Client: The target is a bacterial DUF86 domain-containing protein: MSKNYTKQDSIILNLQRACEACIDLAMHIVAEQKFGLPQHSRDAFSLLEEHGVISSAVSKKMKAMVGFRNIAVHDYQQLNLGILQAIVEHHLDDFKQFTKAILDYAKKNS

The starting binder is a nanobody: QVQLQESGGGLVQAGGSLRLSCAASGSSIEDSVAGWYRQAPGKQREFVAISIFDSTPYAGSVKGRFTISRDNAKNTVYLQMNSLEPEDTAVYYCNVQDDQQSYWGQGTQVTVSA

Computed backbone of the complex, before any changes:
């Protein structure tokens, strides 16, 4: 069965991939630094926050990002338009803030 | 697991107001995406309002009349509905999304009479 992709669908896929990359990176750092044993992806962000890798503000926003990924994976069409609009208009910088915090941490601890 | 319980629905005259509540138990919803959806008889479930990060997007048909809010201390999401119209008549569902699952309440009926 072929899919019809729109510009909106491409943006959703890219945002989903960005969220997954941030989750994977958080899990990697937690494991590499032995900060603990996260049971869920949001636990990894909490562990990073507790160890000073990311701020409380960044941690909260990344945890909410996990909710977005779940929507993008499971409830992808009509029900996601408001969420997509909010992220595109207001929250693209959240990915940059997280990435910067990780890069700064890695540079200090290399 | 998260369990959601809606309340606050009922019968109201056009122009009136209702406040819906969605109390969550099991886990904190502070860092989750929370929202309200509605389904009128014979229609598809539609988006009403969501709370994501510090943003609260609304469906065009309710913007300016409905307000979503949270009380994280009570683990509760609210929908204040003002200037209600007969077209707002529907079952209203609370939804919470985390990294593993989508959780839905059983719904609360809102009926707006002329």
């Amino acid at each position: 069965m072929s899919k019809n992709y729109t510009k909106q669908d491409s943006i959703i896929l890219n945002l989903q991939r960005a969220c997954e990359a941030c989750i994977d990176l958080a899990m990697h750092i937690v494991a590499e630094q032995k900060f603990g044993l996260p049971q869920h992806s949001r636990d990894a962000f909490s562990l990073l926050e507790e160890h000073g890798v990311i701020s409380s503000a960044v941690s909260k926003k990344m945890k909410a990002m996990v909710g977005f990924r779940n929507i993008a994976v499971h409830d992808y069409q009509q029900l996601n338009l408001g969420i997509l609009q909010a992220i595109v208009e207001h929250h693209l910088d959240d990915f940059k803030q997280f990435t910067k915090a990780i890069l700064d941490y890695a540079k200090k601890n290399s | 697991q998260v369990q959601l319980q809606e309340s606050g629905g009922g019968l109201v005259q056009a122009g009136g107001s209702l406040r819906l509540s969605c109390a969550a138990s099991g886990s904190s919803i502070e860092d989750s995406v929370a929202g309200w959806y509605r389904q009128a008889p014979g229609k598809q479930r539609e988006f009403v309002a969501i709370s994501i990060f510090d943003s609260t997007p609304y469906a065009g048909s309710v913007k300016g009349r409905f307000t979503i809010s949270r009380d994280n201390a009570k683990n509760t999401v609210y929908l204040q509905m003002n200037s209600l119209e007969p077209e707002d008549t529907a079952v209203y569902y609370c939804n919470v999304q985390d990294d593993q699952q989508s959780y839905w309440g059983q719904g609360t009926q809102v009926t707006v009479s002329a």

How does it sit on the target?

Consultant: It has no reliably predicted position. All structures and binding outcomes here are computed by a model rather than measured. Residues are numbered sequentially along each chain, not by an antibody scheme, and each trial is compared with the parent, the best design so far.

Client: The first trial puts leucine in place of Ser102, in the binder's CDR3 loop.

Consultant: Predicted affinity decreases. A small hydroxyl side chain becomes larger and hydrophobic, but neither version docks convincingly, so contacts cannot explain the loss.

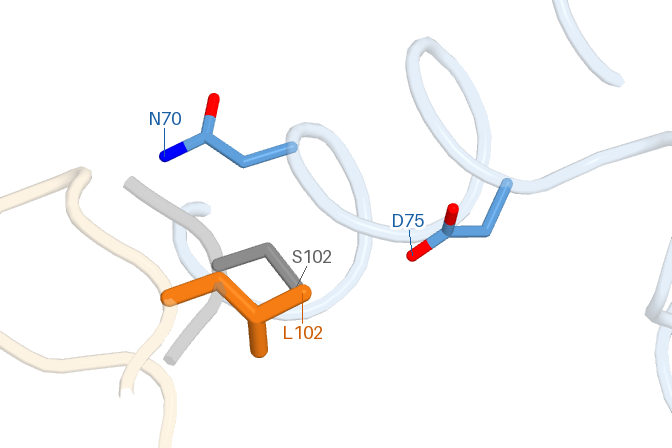
Leucine in place of Ser102, with the old side chain gray, the new one orange, and target residues Asn70 and Asp75 blue. Dashes in these pictures mark polar contacts in a single prediction; the text goes by what most predictions agree on, which may be fewer bonds.

Client: What about asparagine in place of Asp31, in CDR1?

Consultant: That is expected to reduce affinity. Asparagine keeps the shape and removes the negative charge, so charge may matter, though neither design is placed well enough to identify a partner.

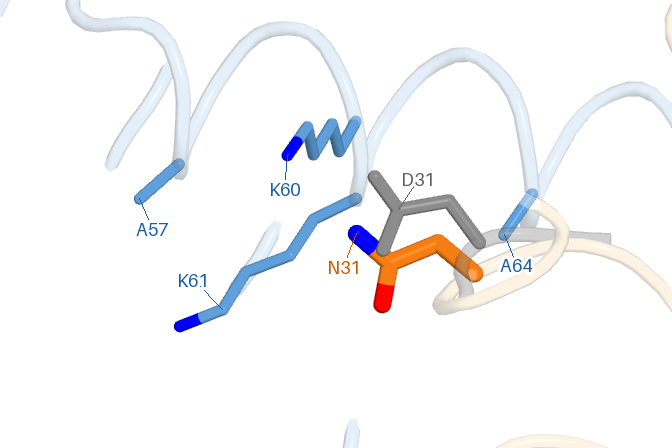
Asparagine in place of Asp31, with the old binder laid onto the new pose and target Ala57, Lys60, Lys61 and Ala64 drawn.

Client: And glutamine in place of Asp31?

Consultant: Predicted affinity decreases again. This longer neutral amide also leaves the binding mode unresolved.

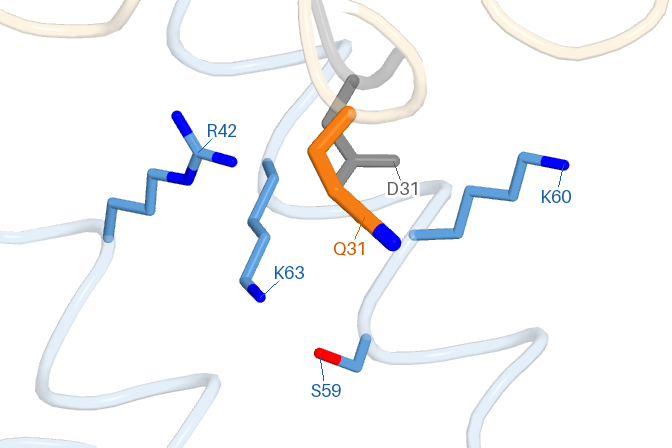
Glutamine in place of Asp31, with target Arg42, Ser59, Lys60 and Lys63.

Client: Isoleucine in place of Asp31?

Consultant: This too is expected to reduce affinity. The side chain is now branched and hydrophobic, and there is still no dependable interface to interpret.

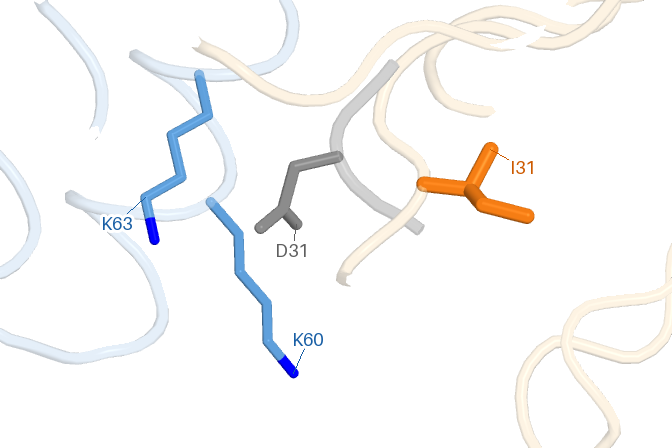
Isoleucine in place of Asp31, with target Lys60 and Lys63.

Client: Further along CDR1, what does lysine in place of Val33 do?

Consultant: It decreases predicted affinity. A compact hydrophobic residue becomes long and charged, with the docking uncertain before and after. The starting design remains the parent.

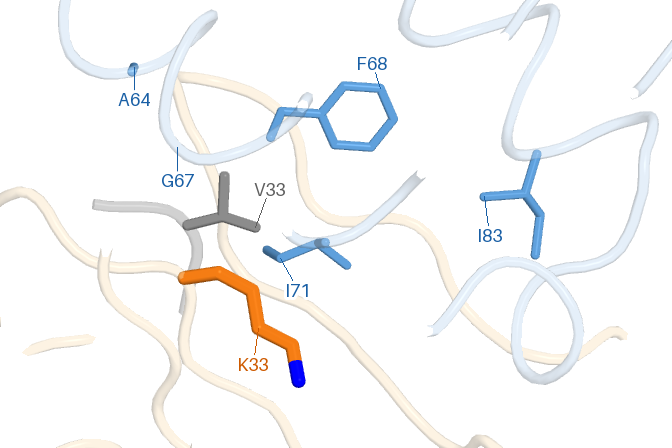
Lysine in place of Val33, with target Ala64, Gly67, Phe68, Ile71 and Ile83.

Client: The next trial pairs valine in place of Ile52, in CDR2, with glutamate in place of Gln100, in CDR3.

Consultant: Predicted affinity increases, and this becomes the parent. The nanobody now has a defined position, with Val52 against the target's hydrophobic Ile87 and Glu100 against its His40. Elsewhere, binder Asp31 forms a salt bridge with target Lys63. Valine's smaller size may ease the fit, or glutamate may suit the histidine, but the replacements arrive together, so neither can take the credit.

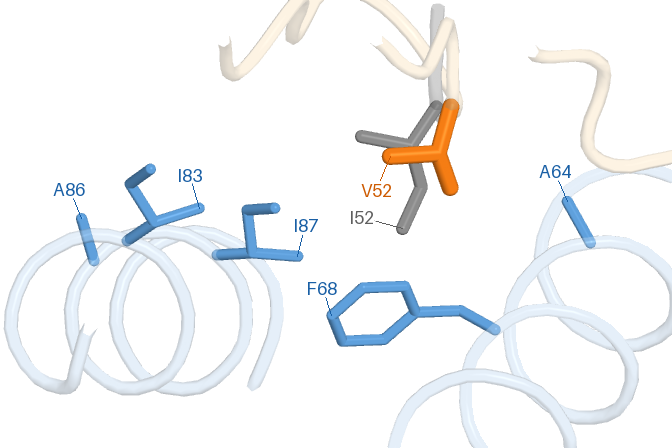
Valine in place of Ile52, with target Ala64, Phe68, Ile83, Ala86 and Ile87.

Client: On that parent, how does leucine in place of Asp31 fare?

Consultant: It is expected to reduce affinity. Leucine cannot reproduce aspartate's salt bridge to target Lys63, and the model no longer places the binder reliably. A hydrophobic side chain probably suits this charged spot poorly.

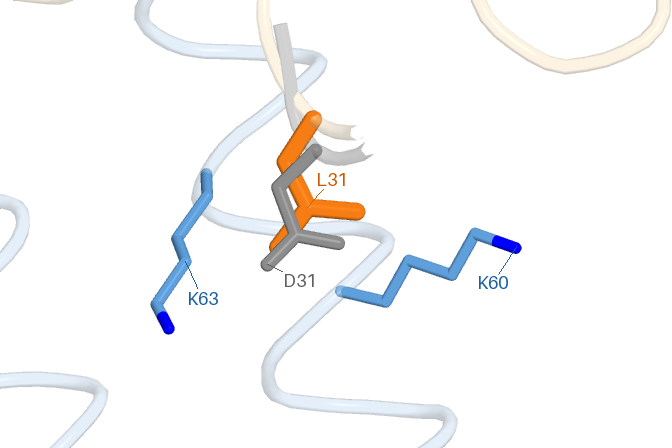
Leucine in place of Asp31, with target Lys60 and Lys63.

Client: Tryptophan in place of Asp31, together with methionine in place of Val33?

Consultant: Predicted affinity decreases sharply. In the parent, Asp31 pairs with target Lys63, while Val33 nestles against Gly67, Phe68 and Ile71 on a target helix. With both enlarged, the docking becomes uncertain. Crowding and the lost charge are plausible causes, but the two replacements cannot be judged separately.

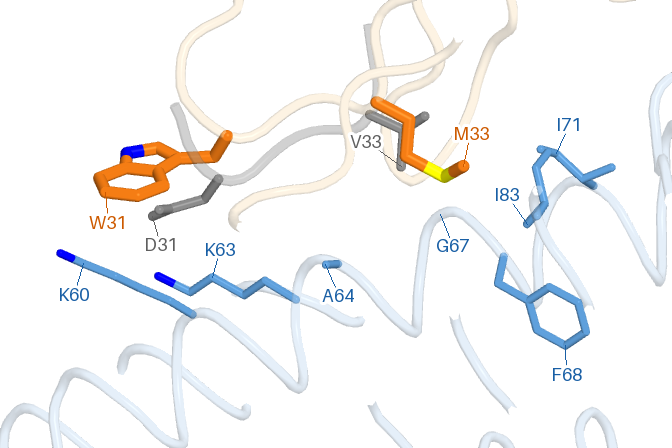
Tryptophan in place of Asp31 and methionine in place of Val33, with target residues including Lys63, Gly67, Phe68 and Ile71.

Client: In CDR3, what about arginine in place of Asp99 plus isoleucine in place of Glu100?

Consultant: The pair is expected to reduce affinity. Asp99 hydrogen-bonds to the target's Ser41 side chain and the backbone of Ser41 and Arg42, while Glu100 rests on target His40. The variant has no clear binding mode. Arginine would bring bulk and positive charge beside Arg42, a likely mismatch, although isoleucine may contribute too.

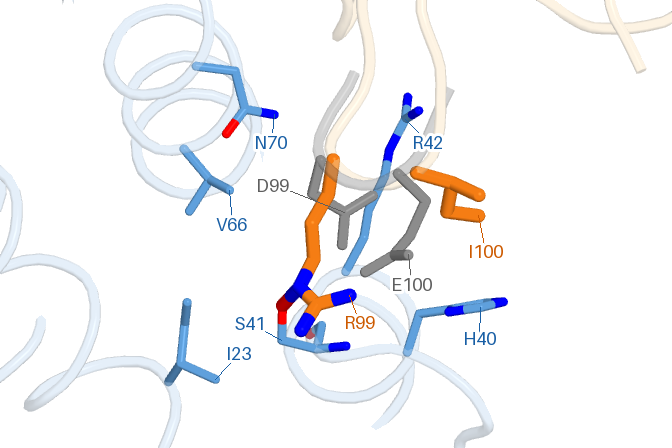
Arginine in place of Asp99 and isoleucine in place of Glu100, with target residues including His40, Ser41, Arg42 and Asn70.

Client: And glycine in place of Glu100, alone?

Consultant: Predicted affinity is about the same, so the parent stays. Glycine gives up target His40 and only grazes Asn70. Binder Asp98 and Asp99 lose their backbone hydrogen bonds to Asn70, and Asp99 leaves target Val66. However, Asp99 now meets His40 and binder Phe53 reaches target Ile87, which may compensate. Glutamate's side chain appears dispensable here.

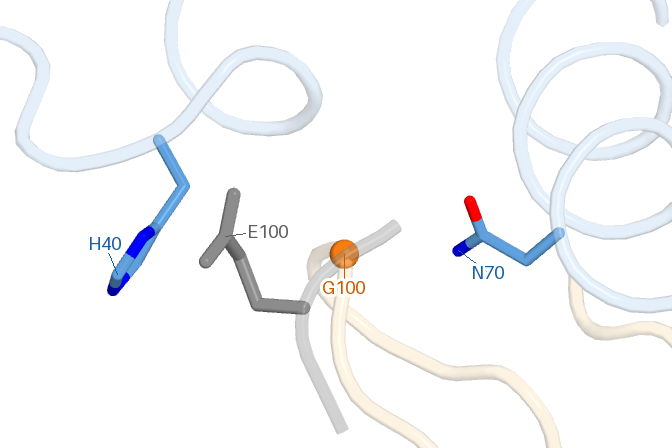
Glycine in place of Glu100, with target His40 and Asn70.

Client: Back in CDR2, valine in place of Pro57?

Consultant: Predicted affinity decreases. Proline lies against target Ile83 and Ile87, whereas with valine the complex is poorly defined. Hydrophobic character alone seems insufficient at this position.

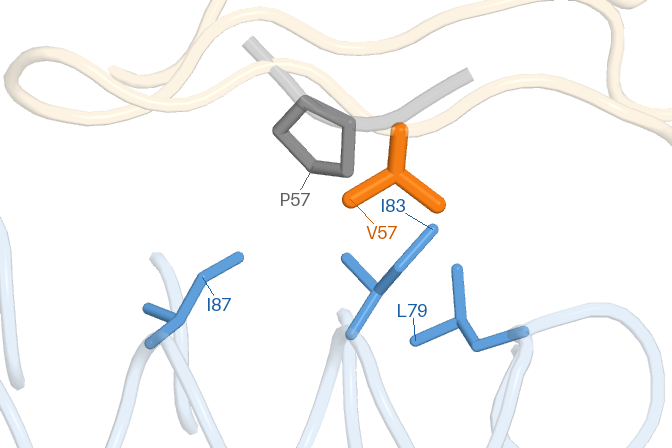
Valine in place of Pro57, with target Leu79, Ile83 and Ile87.

Client: What happens with isoleucine in place of Phe53, in the same loop?

Consultant: Predicted affinity increases greatly, making this the new parent. Isoleucine touches the same target residues as phenylalanine: Lys61, Ala64, Met65 and His91. The differences lie elsewhere. Binder Glu30 now contacts target Lys60, Asp31 makes a backbone-to-backbone hydrogen bond with target Ala64, and Asp54 hydrogen-bonds to target His90. Framework residues Arg45 and Phe47 lose their backbone hydrogen bonds to target Gln78. The smaller side chain may let CDR1 and CDR2 settle more snugly against the helices.

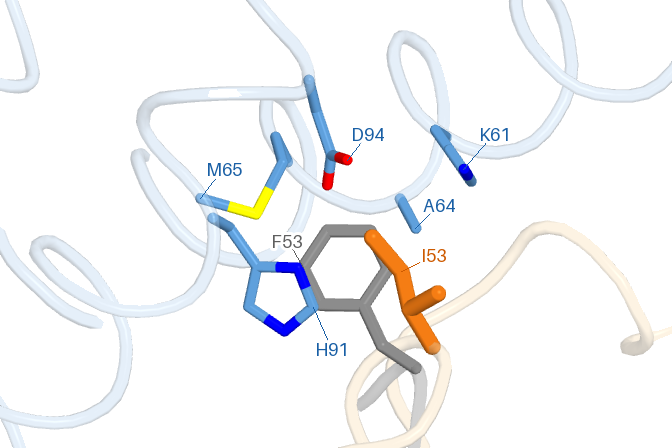
Isoleucine in place of Phe53, with target Lys61, Ala64, Met65, His91 and Asp94.

Client: Glycine in place of Pro57?

Consultant: That is expected to enhance affinity, and it is carried forward. Proline's contacts with target Ile83 and Ile87 shrink to a light touch on Ile83. Yet binder Phe47 regains its backbone hydrogen bond to target Gln78, and binder Ile50 meets target Ile71. Glycine's flexibility or lack of bulk may let neighbouring residues seat better. Branched valine offers neither, which would fit its result on an earlier parent.

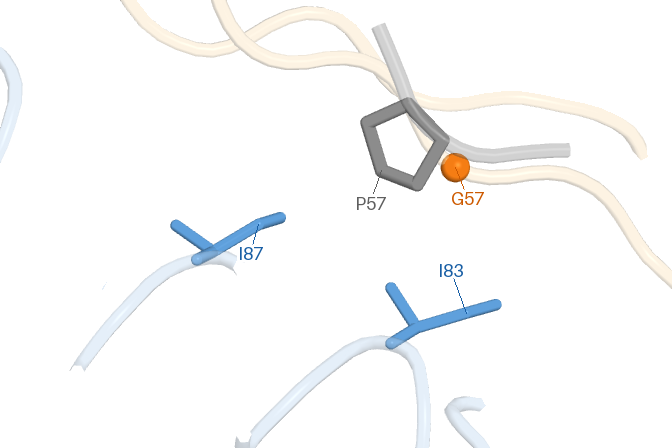
Glycine in place of Pro57, with target Ile83 and Ile87.

Client: Next door, phenylalanine in place of Tyr58?

Consultant: Expected affinity hardly moves, and tyrosine stays. It only brushes target Asn80 and Ile83, and phenylalanine still skims Ile83, so the hydroxyl seems to add little.

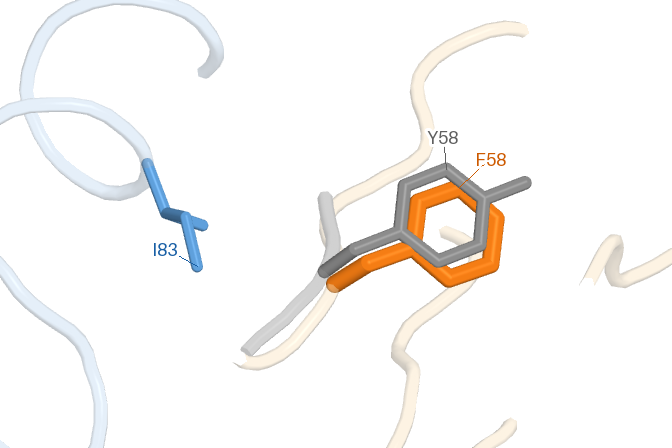
Phenylalanine in place of Tyr58, with target Ile83.

Client: Aspartate in place of Gln101, in CDR3?

Consultant: There is no appreciable change in predicted affinity, so the parent is kept. Neither residue makes lasting contact with the target, leaving the added charge without an evident partner.

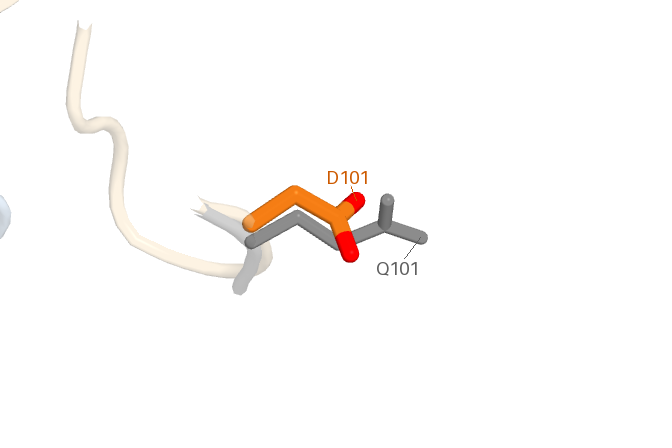
Aspartate in place of Gln101, with no target residue close enough to draw.

Client: How about threonine in place of Asp31?

Consultant: Predicted affinity is roughly unchanged, and aspartate is retained. Threonine still lies against target Lys60 and Lys63, but lacks the salt bridge to Lys63 and the backbone bond with Ala64. Those bonds therefore seem unnecessary in this parent. A small polar residue may suffice, but asparagine lowers predicted affinity in the starting design, so the tolerance may depend on the rest of the interface.

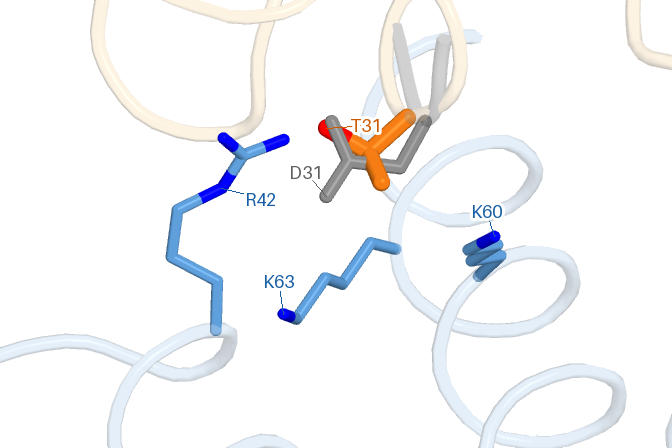
Threonine in place of Asp31, with target Arg42, Lys60 and Lys63.

Client: And glutamate in place of Tyr58?

Consultant: Expected affinity stays about level, so the replacement is not adopted. Of tyrosine's faint contacts with target Asn80 and Ile83, glutamate keeps only the latter. Binder Asp98 gains contact with target Arg42, without evident net benefit.

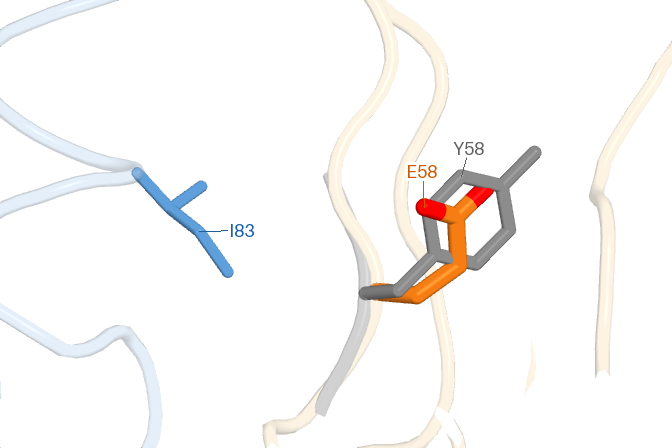
Glutamate in place of Tyr58, with target Ile83.

Client: Which design is best overall?

Consultant: The one with valine in place of Ile52, isoleucine in place of Phe53, glycine in place of Pro57 and glutamate in place of Gln100. Its predicted affinity is far above the starting design's, and its interface is confidently modelled.

Its sequence is: QVQLQESGGGLVQAGGSLRLSCAASGSSIEDSVAGWYRQAPGKQREFVAISVIDSTGYAGSVKGRFTISRDNAKNTVYLQMNSLEPEDTAVYYCNVQDDEQSYWGQGTQVTVSA

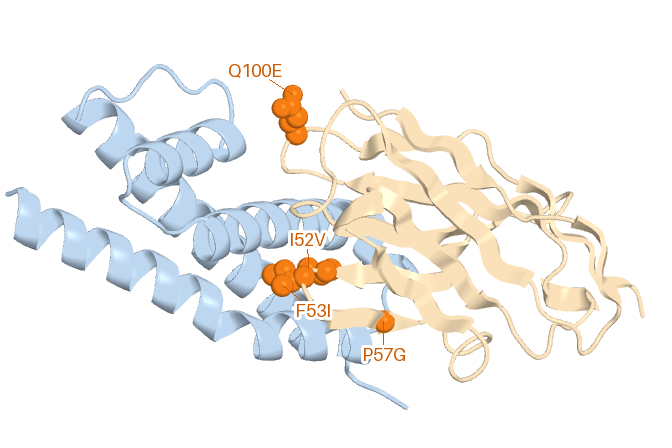
The whole final complex, with the target pale blue, the binder pale orange and the side chains that differ from the start as orange spheres.

Client: What does this target want from a binder?

Consultant: The predictions favor compact hydrophobic side chains against its helices. Binder Val33, Ile50 and Val52 together cover target Phe68, Ile71 and Ile87, and Ile53 fits against target Ala64, Met65 and His91. Framework Phe47 extends the interface to target Gln78, Leu79 and Ile83, apparently helped by glycine at binder position 57.

Around that core, they favor acidic and polar residues. Binder Glu30, Asp31 and Asp98 form salt bridges with target Lys60, Lys63 and Arg42, respectively. Asp99 hydrogen-bonds to target Ser41, Arg42 and Asn70, Asp54 and Ser55 to target His91, and Glu100 to target His40. Several of these are never varied, so their importance is inferred from the modelled structure alone.

Binder positions 58 and 101 appear tolerant, as do 100 toward glycine and, in the final design, 31 toward threonine. The predictions argue against hydrophobic residues at 31, lysine at 33, phenylalanine at 53, valine at 57, leucine at 102, and trading the acidic pair at 99 and 100 for arginine and isoleucine.